# Redesigning a nanobody against a Telmatospirillum anti-anti-sigma factor

The target is an anti-anti-sigma factor from Telmatospirillum: MDQSDDTCVTLVLDDARTVATADETLLLLREALHQDLPVTIDCTALTASDLSFIQLLLAGQRAFSAAGRDLAVRATEGGPLEAALKAGGFLGSSDICDFITFTA

The starting binder is a 124-residue nanobody: QVQLVESGGGLVQAGDSLRLACAASGITLSDYNMGWFRQAPGKEREYIARISRDGYLLYYADSVKGRYTISRDNAKNTAYLQMNSLKPEDTANYYCAADRDDIFSGNEEAVDYWGQGTQVTVSS

This is the structural model for those sequences.
Amino acid sequence: MDQSDDTCVTLVLDDARTVATADETLLLLREALHQDLPVTIDCTALTASDLSFIQLLLAGQRAFSAAGRDLAVRATEGGPLEAALKAGGFLGSSDICDFITFTA
Amino acid sequence: QVQLVESGGGLVQAGDSLRLACAASGITLSDYNMGWFRQAPGKEREYIARISRDGYLLYYADSVKGRYTISRDNAKNTAYLQMNSLKPEDTANYYCAADRDDIFSGNEEAVDYWGQGTQVTVSS
């Protein structure tokens, strides 16, 4: 794996990422997978989230893992993604919390 | 006739900020991935920032990550590079580039159009 600091692509997911936008979010995740590099998903500008977005992140993690590639997620502490995870009972689950970093 | 015209360069002191603009004519920027290169004296050209045509995929070279922000305003047919916390080693000619391909690569041969460049000089 190339460890030069220039090998990571950022996918910025802003706006509402809910069931209403799930088709677009899926296409963006597929495009990121085709970059053939580690990907960080930046959710710090997210305005809304729900279970559909959580399911897409889980599916993305499985797809990246199957391809031998790293996927990481950045989210705002107290933001929409954390709220959706809490409401769905995912906080404390290693399956999803291991690849999401919450920042203030 | 296609033109990419950079503006916003100049002489600044270490720690200052600058905002570069790349105004396009003859093409519709929403069809293009946009990037910024820089070339310091005696150095090879470095691909320092890229943004996809829809704006969702971003790349930064480690030398500028956390200090530079690429953006685009398709309504104004313009791309931007916000440069913060400038250092003397950031001194270079800065070029914008337009690329219609779907692949983010560091390959200069994939670039369809180049700007003429704008000089940024950072003094200590």
């Amino acid at each position: 794996m190339d460890q030069s600091d220039d090998t990571c692509v950022t996918l910025v997911l802003d706006d509402a990422r809910t069931v209403a936008t799930a088709d677009e979010t899926l296409l963006l995740l597929r495009e990121a997978l085709h970059q053939d590099l580690p990907v960080t998903i930046d959710c710090t500008a997210l305005t809304a989230s729900d279970l559909s977005f959580i399911q897409l992140l889980l599916a993305g993690q499985r797809a990246f893992s199957a391809a031998g590639r790293d996927l990481a997620v950045r989210a705002t502490e107290g933001g929409p993604l954390e709220a959706a995870l809490k409401a769905g009972g995912f906080l404390g689950s290693s399956d999803i919390c291991d690849f999401i970093t919450f920042t203030a | 006739q296609v033109q990419l015209v950079e503006s916003g360069g100049g002489l600044v002191q270490a720690g200052d900020s600058l905002r570069l603009a790349c105004a396009a004519s003859g093409i519709t920027l929403s069809d293009y991935n946009m990037g910024w290169f820089r070339q310091a004296p005696g150095k090879e050209r470095e691909y320092i920032a890229r943004i996809s045509r829809d704006g969702y995929l971003l790349y930064y070279a480690d030398s500028v990550k956390g200090r530079y922000t690429i953006s685009r305003d398709n309504a104004k047919n313009t791309a931007y590079l916000q440069m913060n916390s400038l250092k003397p080693e950031d001194t270079a000619n800065y070029y914008c580039a337009a690329d219609r391909d779907d692949i983010f690569s560091g390959n200069e041969e994939a670039v369809d159009y180049w700007g003429q460049g704008t000089q940024v000089t950072v003094s200590s």

The site combines a target strand (V9 to L13), a neighboring helix (including E24, L28, E31, A32, H34 and Q35) and the adjoining loops. The nanobody's CDR2 loop lies along the strand, and its CDR3 loop reaches the end of the helix. Numbering is sequential along each chain and follows no antibody scheme.

All structures and changes in binding described here are computed, not measured. Each step makes substitutions in the template, the best design so far.

## Step 1: L to H at position 57, F to H at position 104

Binder L57 nestles among target V9, L11, E31, A32 and Q35, while binder F104 rests against Q35. Placed in the template, the two histidines are predicted to be very unfavorable to binding.

No reliable bound structure emerges, and the pair is dropped. A polar ring may suit the largely hydrophobic surroundings of L57 poorly, though this step cannot separate the substitutions.

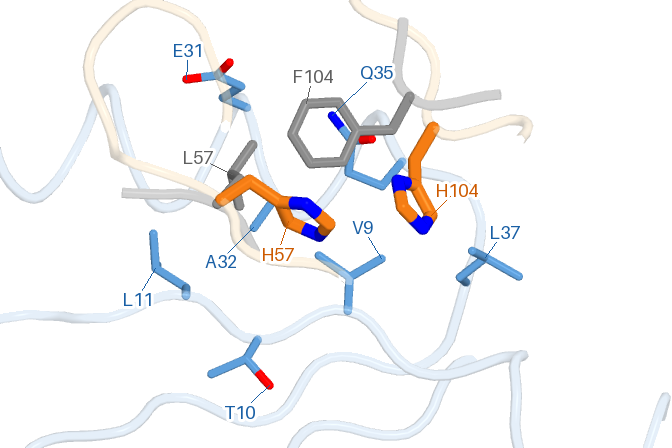
L to H at positions 57 and F to H at 104, overlaid on the template's pose, with old side chains gray, new ones orange, and target residues including V9, L11 and Q35 blue. In every panel, a dashed line is a polar contact in that particular model; some don't hold up in repeat predictions, and the text doesn't count them.

## Step 2: D to N at position 54, Y to E at position 56

Binder D54 sits near the like charge of target E31. Binder Y56 leans on target L28 and forms a backbone hydrogen bond with V12. The predicted call: this pair reduces binding.

N54 only grazes target L28 and E31. E56 keeps the tyrosine's contacts but brings a negative charge near target D14 and E24, which probably outweighs any relief at position 54. The template stays.

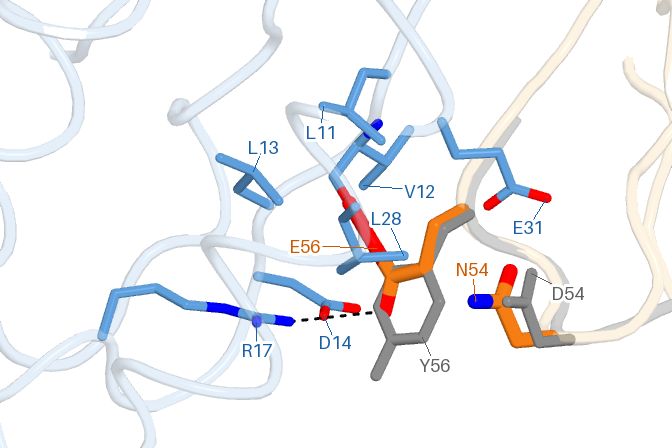
D to N at position 54 and Y to E at position 56, with target V12, D14, L28 and E31.

## Step 3: Y to E at position 59

Binder Y59 brushes target T7 and C8. Of the template and this variant, neither is predicted to be the better binder.

E59 settles against target T7, and the backbone of binder D102 gains a hydrogen bond to target Q35. These contacts apparently bring little net benefit, and Y59 stays.

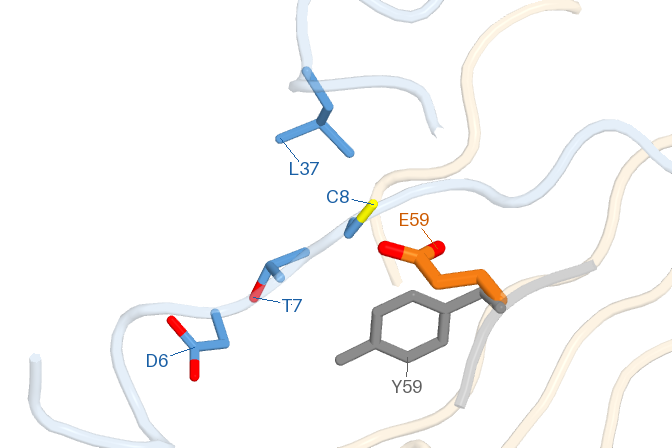
Y to E at position 59, with target D6, T7, C8 and L37.

## Step 4: L to W at position 58, F to H at position 104

Binder L58 pairs its backbone with target T10 and lies against V12, while binder F104 touches target Q35. Relative to the template, the substitutions are predicted to leave complex formation about the same, and neither is kept.

W58 preserves the leucine's contacts. H104 meets target V9 and bonds through its backbone to Q35. Elsewhere, binder Y59, K65 and D102 gain contacts with target L37, D6 and Q35, respectively. Since H104 is tolerated here, H57 becomes the likelier culprit in step 1.

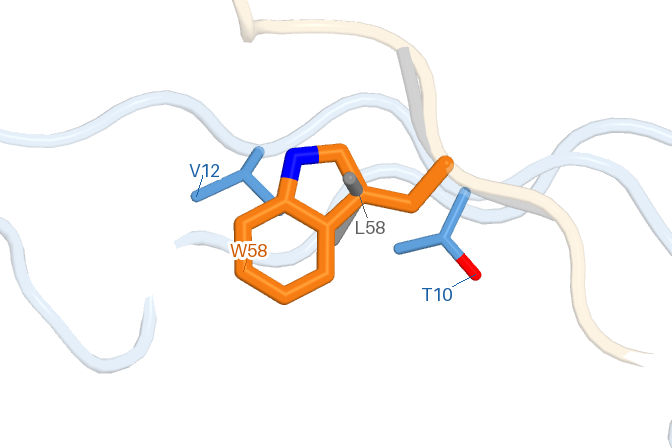
L to W at position 58, with target T10 and V12.

## Step 5: Y to P at position 59

Binder Y59 has only glancing contact with target T7 and C8. As far as predicted binding goes, proline here is highly detrimental.

The variant has no dependable placement on the target and is discarded. Glutamate was tolerated, so the likely problem is proline constraining the backbone right beside the segment that pairs with the target strand.

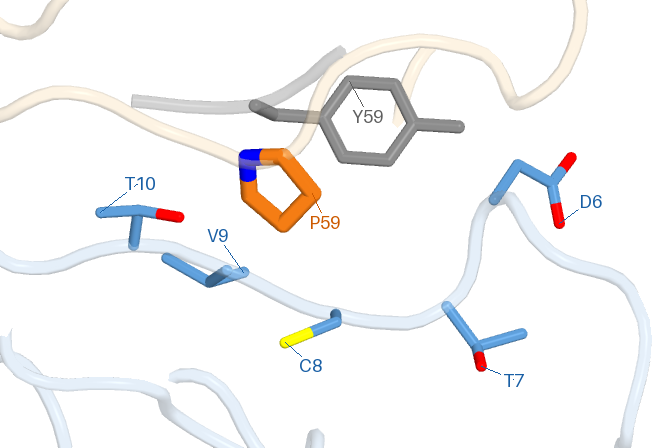
Y to P at position 59, overlaid on the template's pose, with target D6 through T10.

## Step 6: Y to E at position 56

Binder Y56, which contacts target V12 and L28, now changes alone. In the template, this substitution is predicted to be very unfavorable to binding.

The complex cannot be modelled with confidence, and Y56 stays. Losing the ring and adding charge near target D14 and E24 could both hurt. The milder loss in step 2 suggests that N54 partly compensated there.

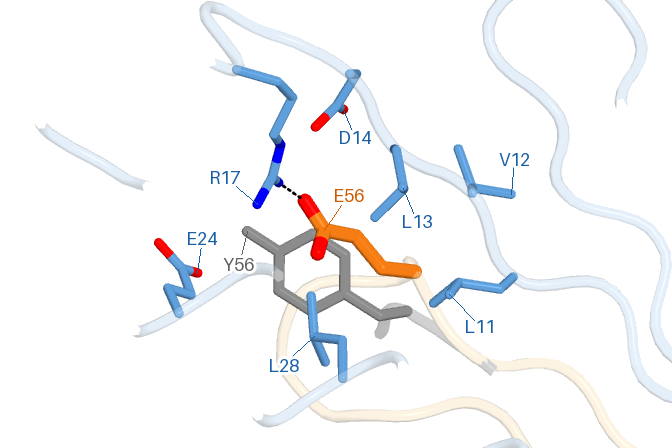
Y to E at position 56, with target V12, D14, E24 and L28.

## Step 7: Y to S at position 56, L to P at position 57

Binder Y56 and L57 together span the target's strand and helix, touching V12, L28, L11 and A32, among others. The predicted call: the pair greatly reduces binding.

No convincing complex appears, and both are dropped. Serine removes bulk and proline may distort the backbone pairing, so either could be responsible.

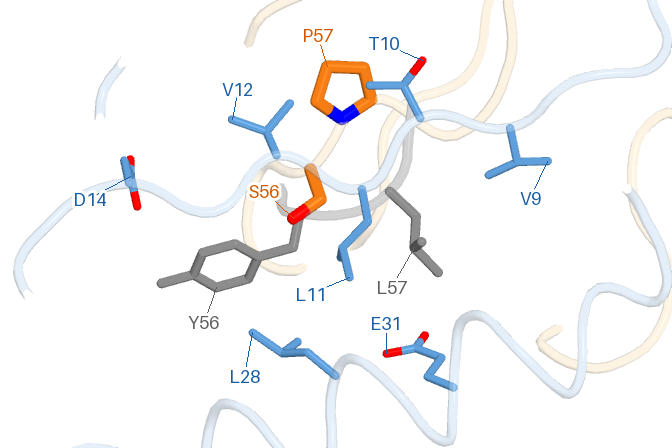
Y to S at position 56 and L to P at position 57, overlaid on the template's pose, with target L11, V12, L28 and E31.

## Step 8: Y to T at position 56, L to M at position 58

Binder Y56 and L58 make the backbone hydrogen bonds to target V12 and T10. Of the template and this variant, the better predicted binder is the template, by far.

The variant's bound position is uncertain. Position 58 accepted tryptophan earlier, so suspicion falls on the missing tyrosine, although methionine is not tested alone.

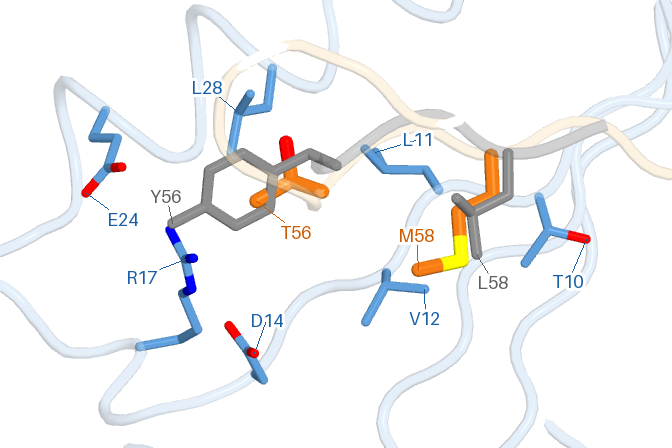
Y to T at position 56 and L to M at position 58, with target T10, V12 and L28.

## Step 9: L to E at position 58, R to L at position 100

Binder L58 contacts target T10 and V12, whereas R100 in CDR3 has no lasting contact with the target. Relative to the template, the pair is predicted to favor complex formation, and both substitutions carry forward.

E58 keeps the same contacts, and L100 still makes no steady ones. Elsewhere, binder Y56 gains packing with target L13 and a hydrogen bond to D15, and the backbone of binder D102 bonds to target Q35. The loops may sit better, but the contacts do not reveal which substitution helps.

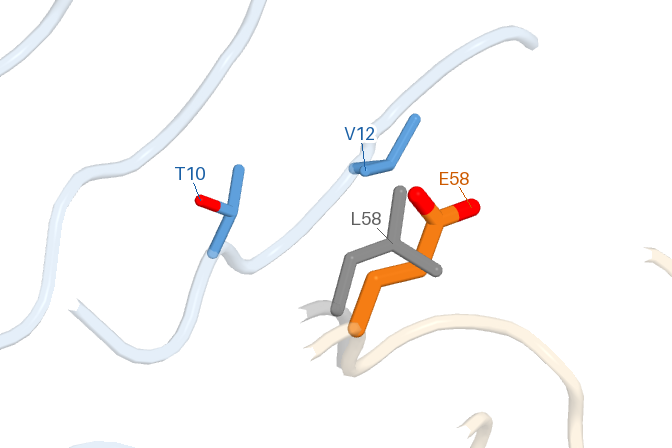
L to E at position 58, with target T10 and V12.

## Step 10: D to N at position 54, F to Y at position 104

Binder D54 still faces target E31, and the backbone of binder F104 now bonds to target Q35. As far as predicted binding goes, this pair is beneficial, and it joins the template.

N54 hydrogen bonds to target E31, replacing a likely repulsion with an attraction. Y104 keeps the backbone bond and rests against target T7 and L37. Both may contribute, and a role for N54 agrees with steps 2 and 6.

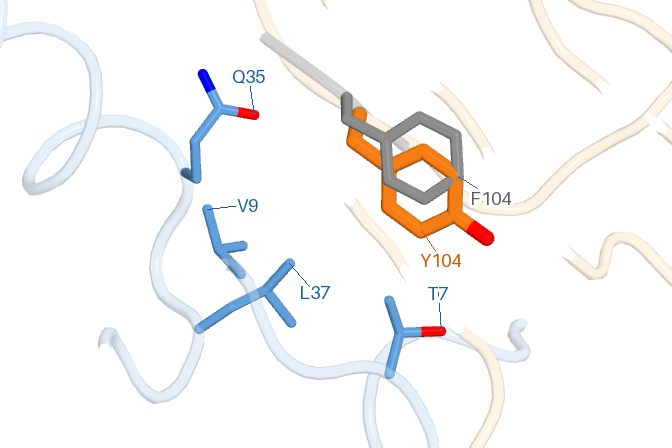
F to Y at position 104, with target T7, V9, Q35 and L37.

## Step 11: I to R at position 103

Binder I103 in CDR3 scarcely reaches target H34 and Q35. Placed in the template, arginine is predicted to be favorable to binding, and it is kept.

R103 lies against both residues and hydrogen bonds to the backbone of H34, although binder Y59 loses contact with target L37. A long hydrogen bond donor plausibly suits the end of a helix, where backbone carbonyls are exposed.

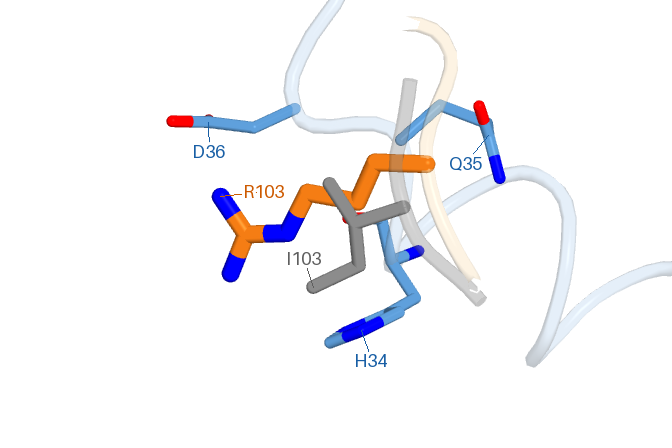
I to R at position 103, with target H34, Q35 and D36.

## Step 12: R to L at position 103

Binder R103 touches target H34 and Q35 and bonds to the H34 backbone. The predicted call: leucine reduces binding.

L103 retains only the packing with H34, and new contacts from binder Y59 to target V9 and Q35 apparently fail to compensate. Like isoleucine, leucine lacks arginine's reach and polar tip, which probably explains the loss. R103 stays.

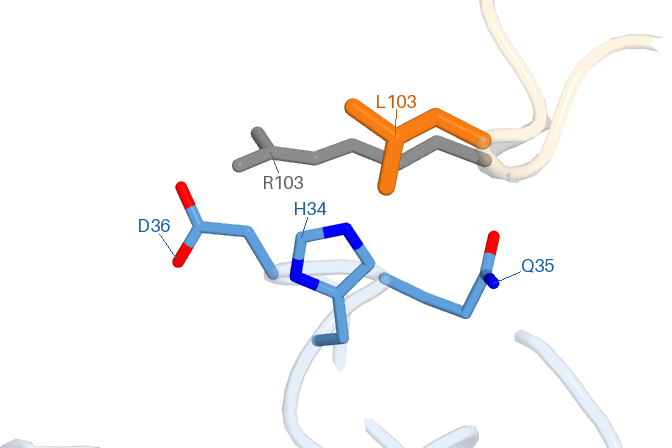
R to L at position 103, with target H34, Q35 and D36.

## Step 13: Y to L at position 56, E to T at position 58

Besides its backbone bond to target V12, binder Y56 now touches L13 and L28 and hydrogen bonds to D15 and R17. Binder E58 contacts target T10 and V12. Of the two designs, the template is predicted to be much the better binder.

The variant yields no trustworthy complex. Leucine cannot make tyrosine's side-chain hydrogen bonds, so hydrophobicity alone may be insufficient, though T58 could share the blame.

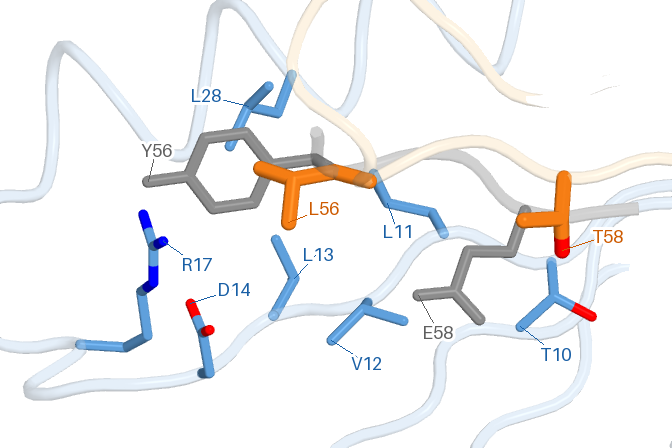
Y to L at position 56 and E to T at position 58, with target T10, V12, L13, R17 and L28.

## Step 14: S to E at position 52, Y to V at position 56

Binder S52 in CDR2 skims target E31, while binder Y56 contacts target V12, L13, D15, R17 and L28. Relative to the template, the pair is predicted to strongly disfavor complex formation.

No clear binding arrangement emerges, and both are dropped. Valine lacks the ring and hydroxyl, and E52 may also repel target E31.

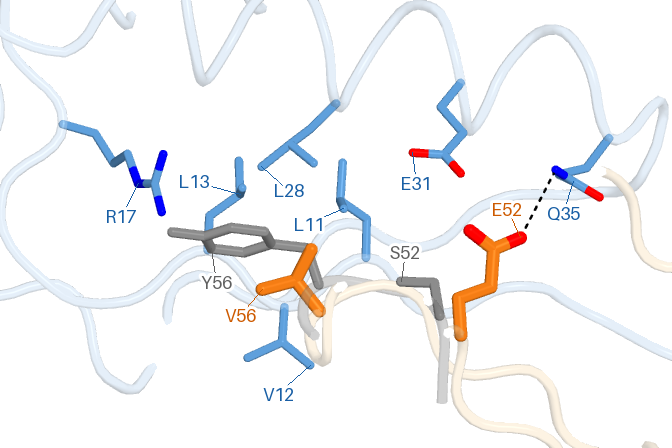
S to E at position 52 and Y to V at position 56, with target L13, R17, L28 and E31.

## Step 15: D to L at position 102

Binder D102 rests on target H34 and hydrogen bonds to it, while its backbone bonds to Q35. As far as predicted binding goes, leucine is detrimental.

Only the backbone bond survives, and binder R103 also loses its packing against H34. Aspartate, which stays, probably both partners the histidine and positions its own neighbor.

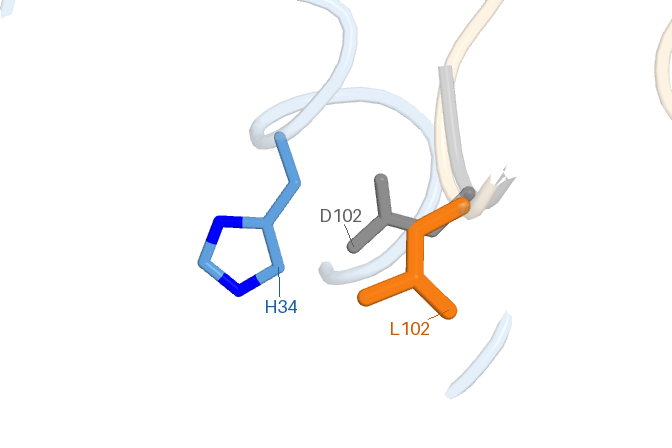
D to L at position 102, with target H34.

## Step 16: S to D at position 52

Binder S52 lies just within reach of target E31. In the template, aspartate here is predicted to be unfavorable to binding.

D52 puts a negative charge beside E31, probably recreating the kind of repulsion removed at position 54. Serine stays.

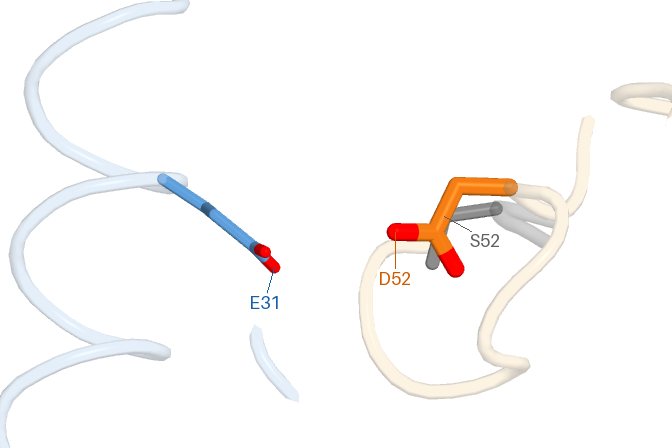
S to D at position 52, with target E31.

## The final design

The best design, predicted to bind far better than the start, comes from step 11: QVQLVESGGGLVQAGDSLRLACAASGITLSDYNMGWFRQAPGKEREYIARISRNGYLEYYADSVKGRYTISRDNAKNTAYLQMNSLKPEDTANYYCAADLDDRYSGNEEAVDYWGQGTQVTVSS

It carries D to N at position 54, L to E at 58, R to L at 100, I to R at 103 and F to Y at 104. Its interface is modelled with confidence, although binder framework residue D62 sits near the like charge of target D6.

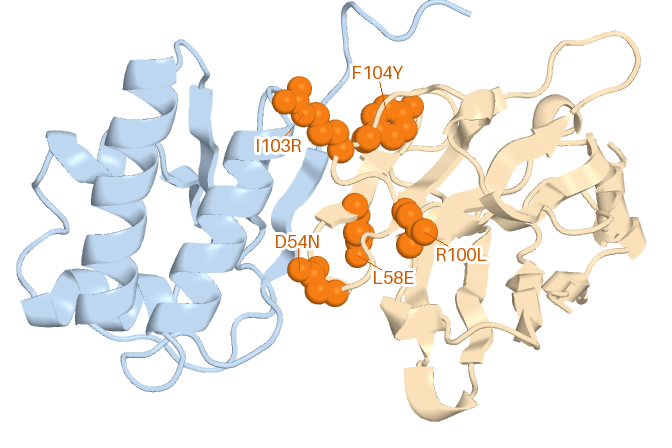
The final complex, with the target pale blue, the binder pale orange and side chains that differ from the start as orange spheres.

## What this target wants

The predictions favor a CDR2 whose backbone pairs with target V12 and T10 through positions 56 and 58. Tyrosine is preferred at 56, offering a ring for target L13 and L28 and hydrogen bonds to D15 and R17. Binder L57 fills the space between strand and helix, though it is never varied alone. Position 58 appears more permissive. Near target E31, neutral polar side chains are favored: serine at 52 and asparagine at 54.

In CDR3, the predictions favor aspartate at 102 and arginine at 103 to hold target H34 and Q35. Tyrosine fits at 104, although its own contribution, like that of binder L100, is unresolved.

They argue against acidic residues at 52, 56 and probably 54, leucine at 102 or 103, proline in or beside the pairing segment, and giving up Y56.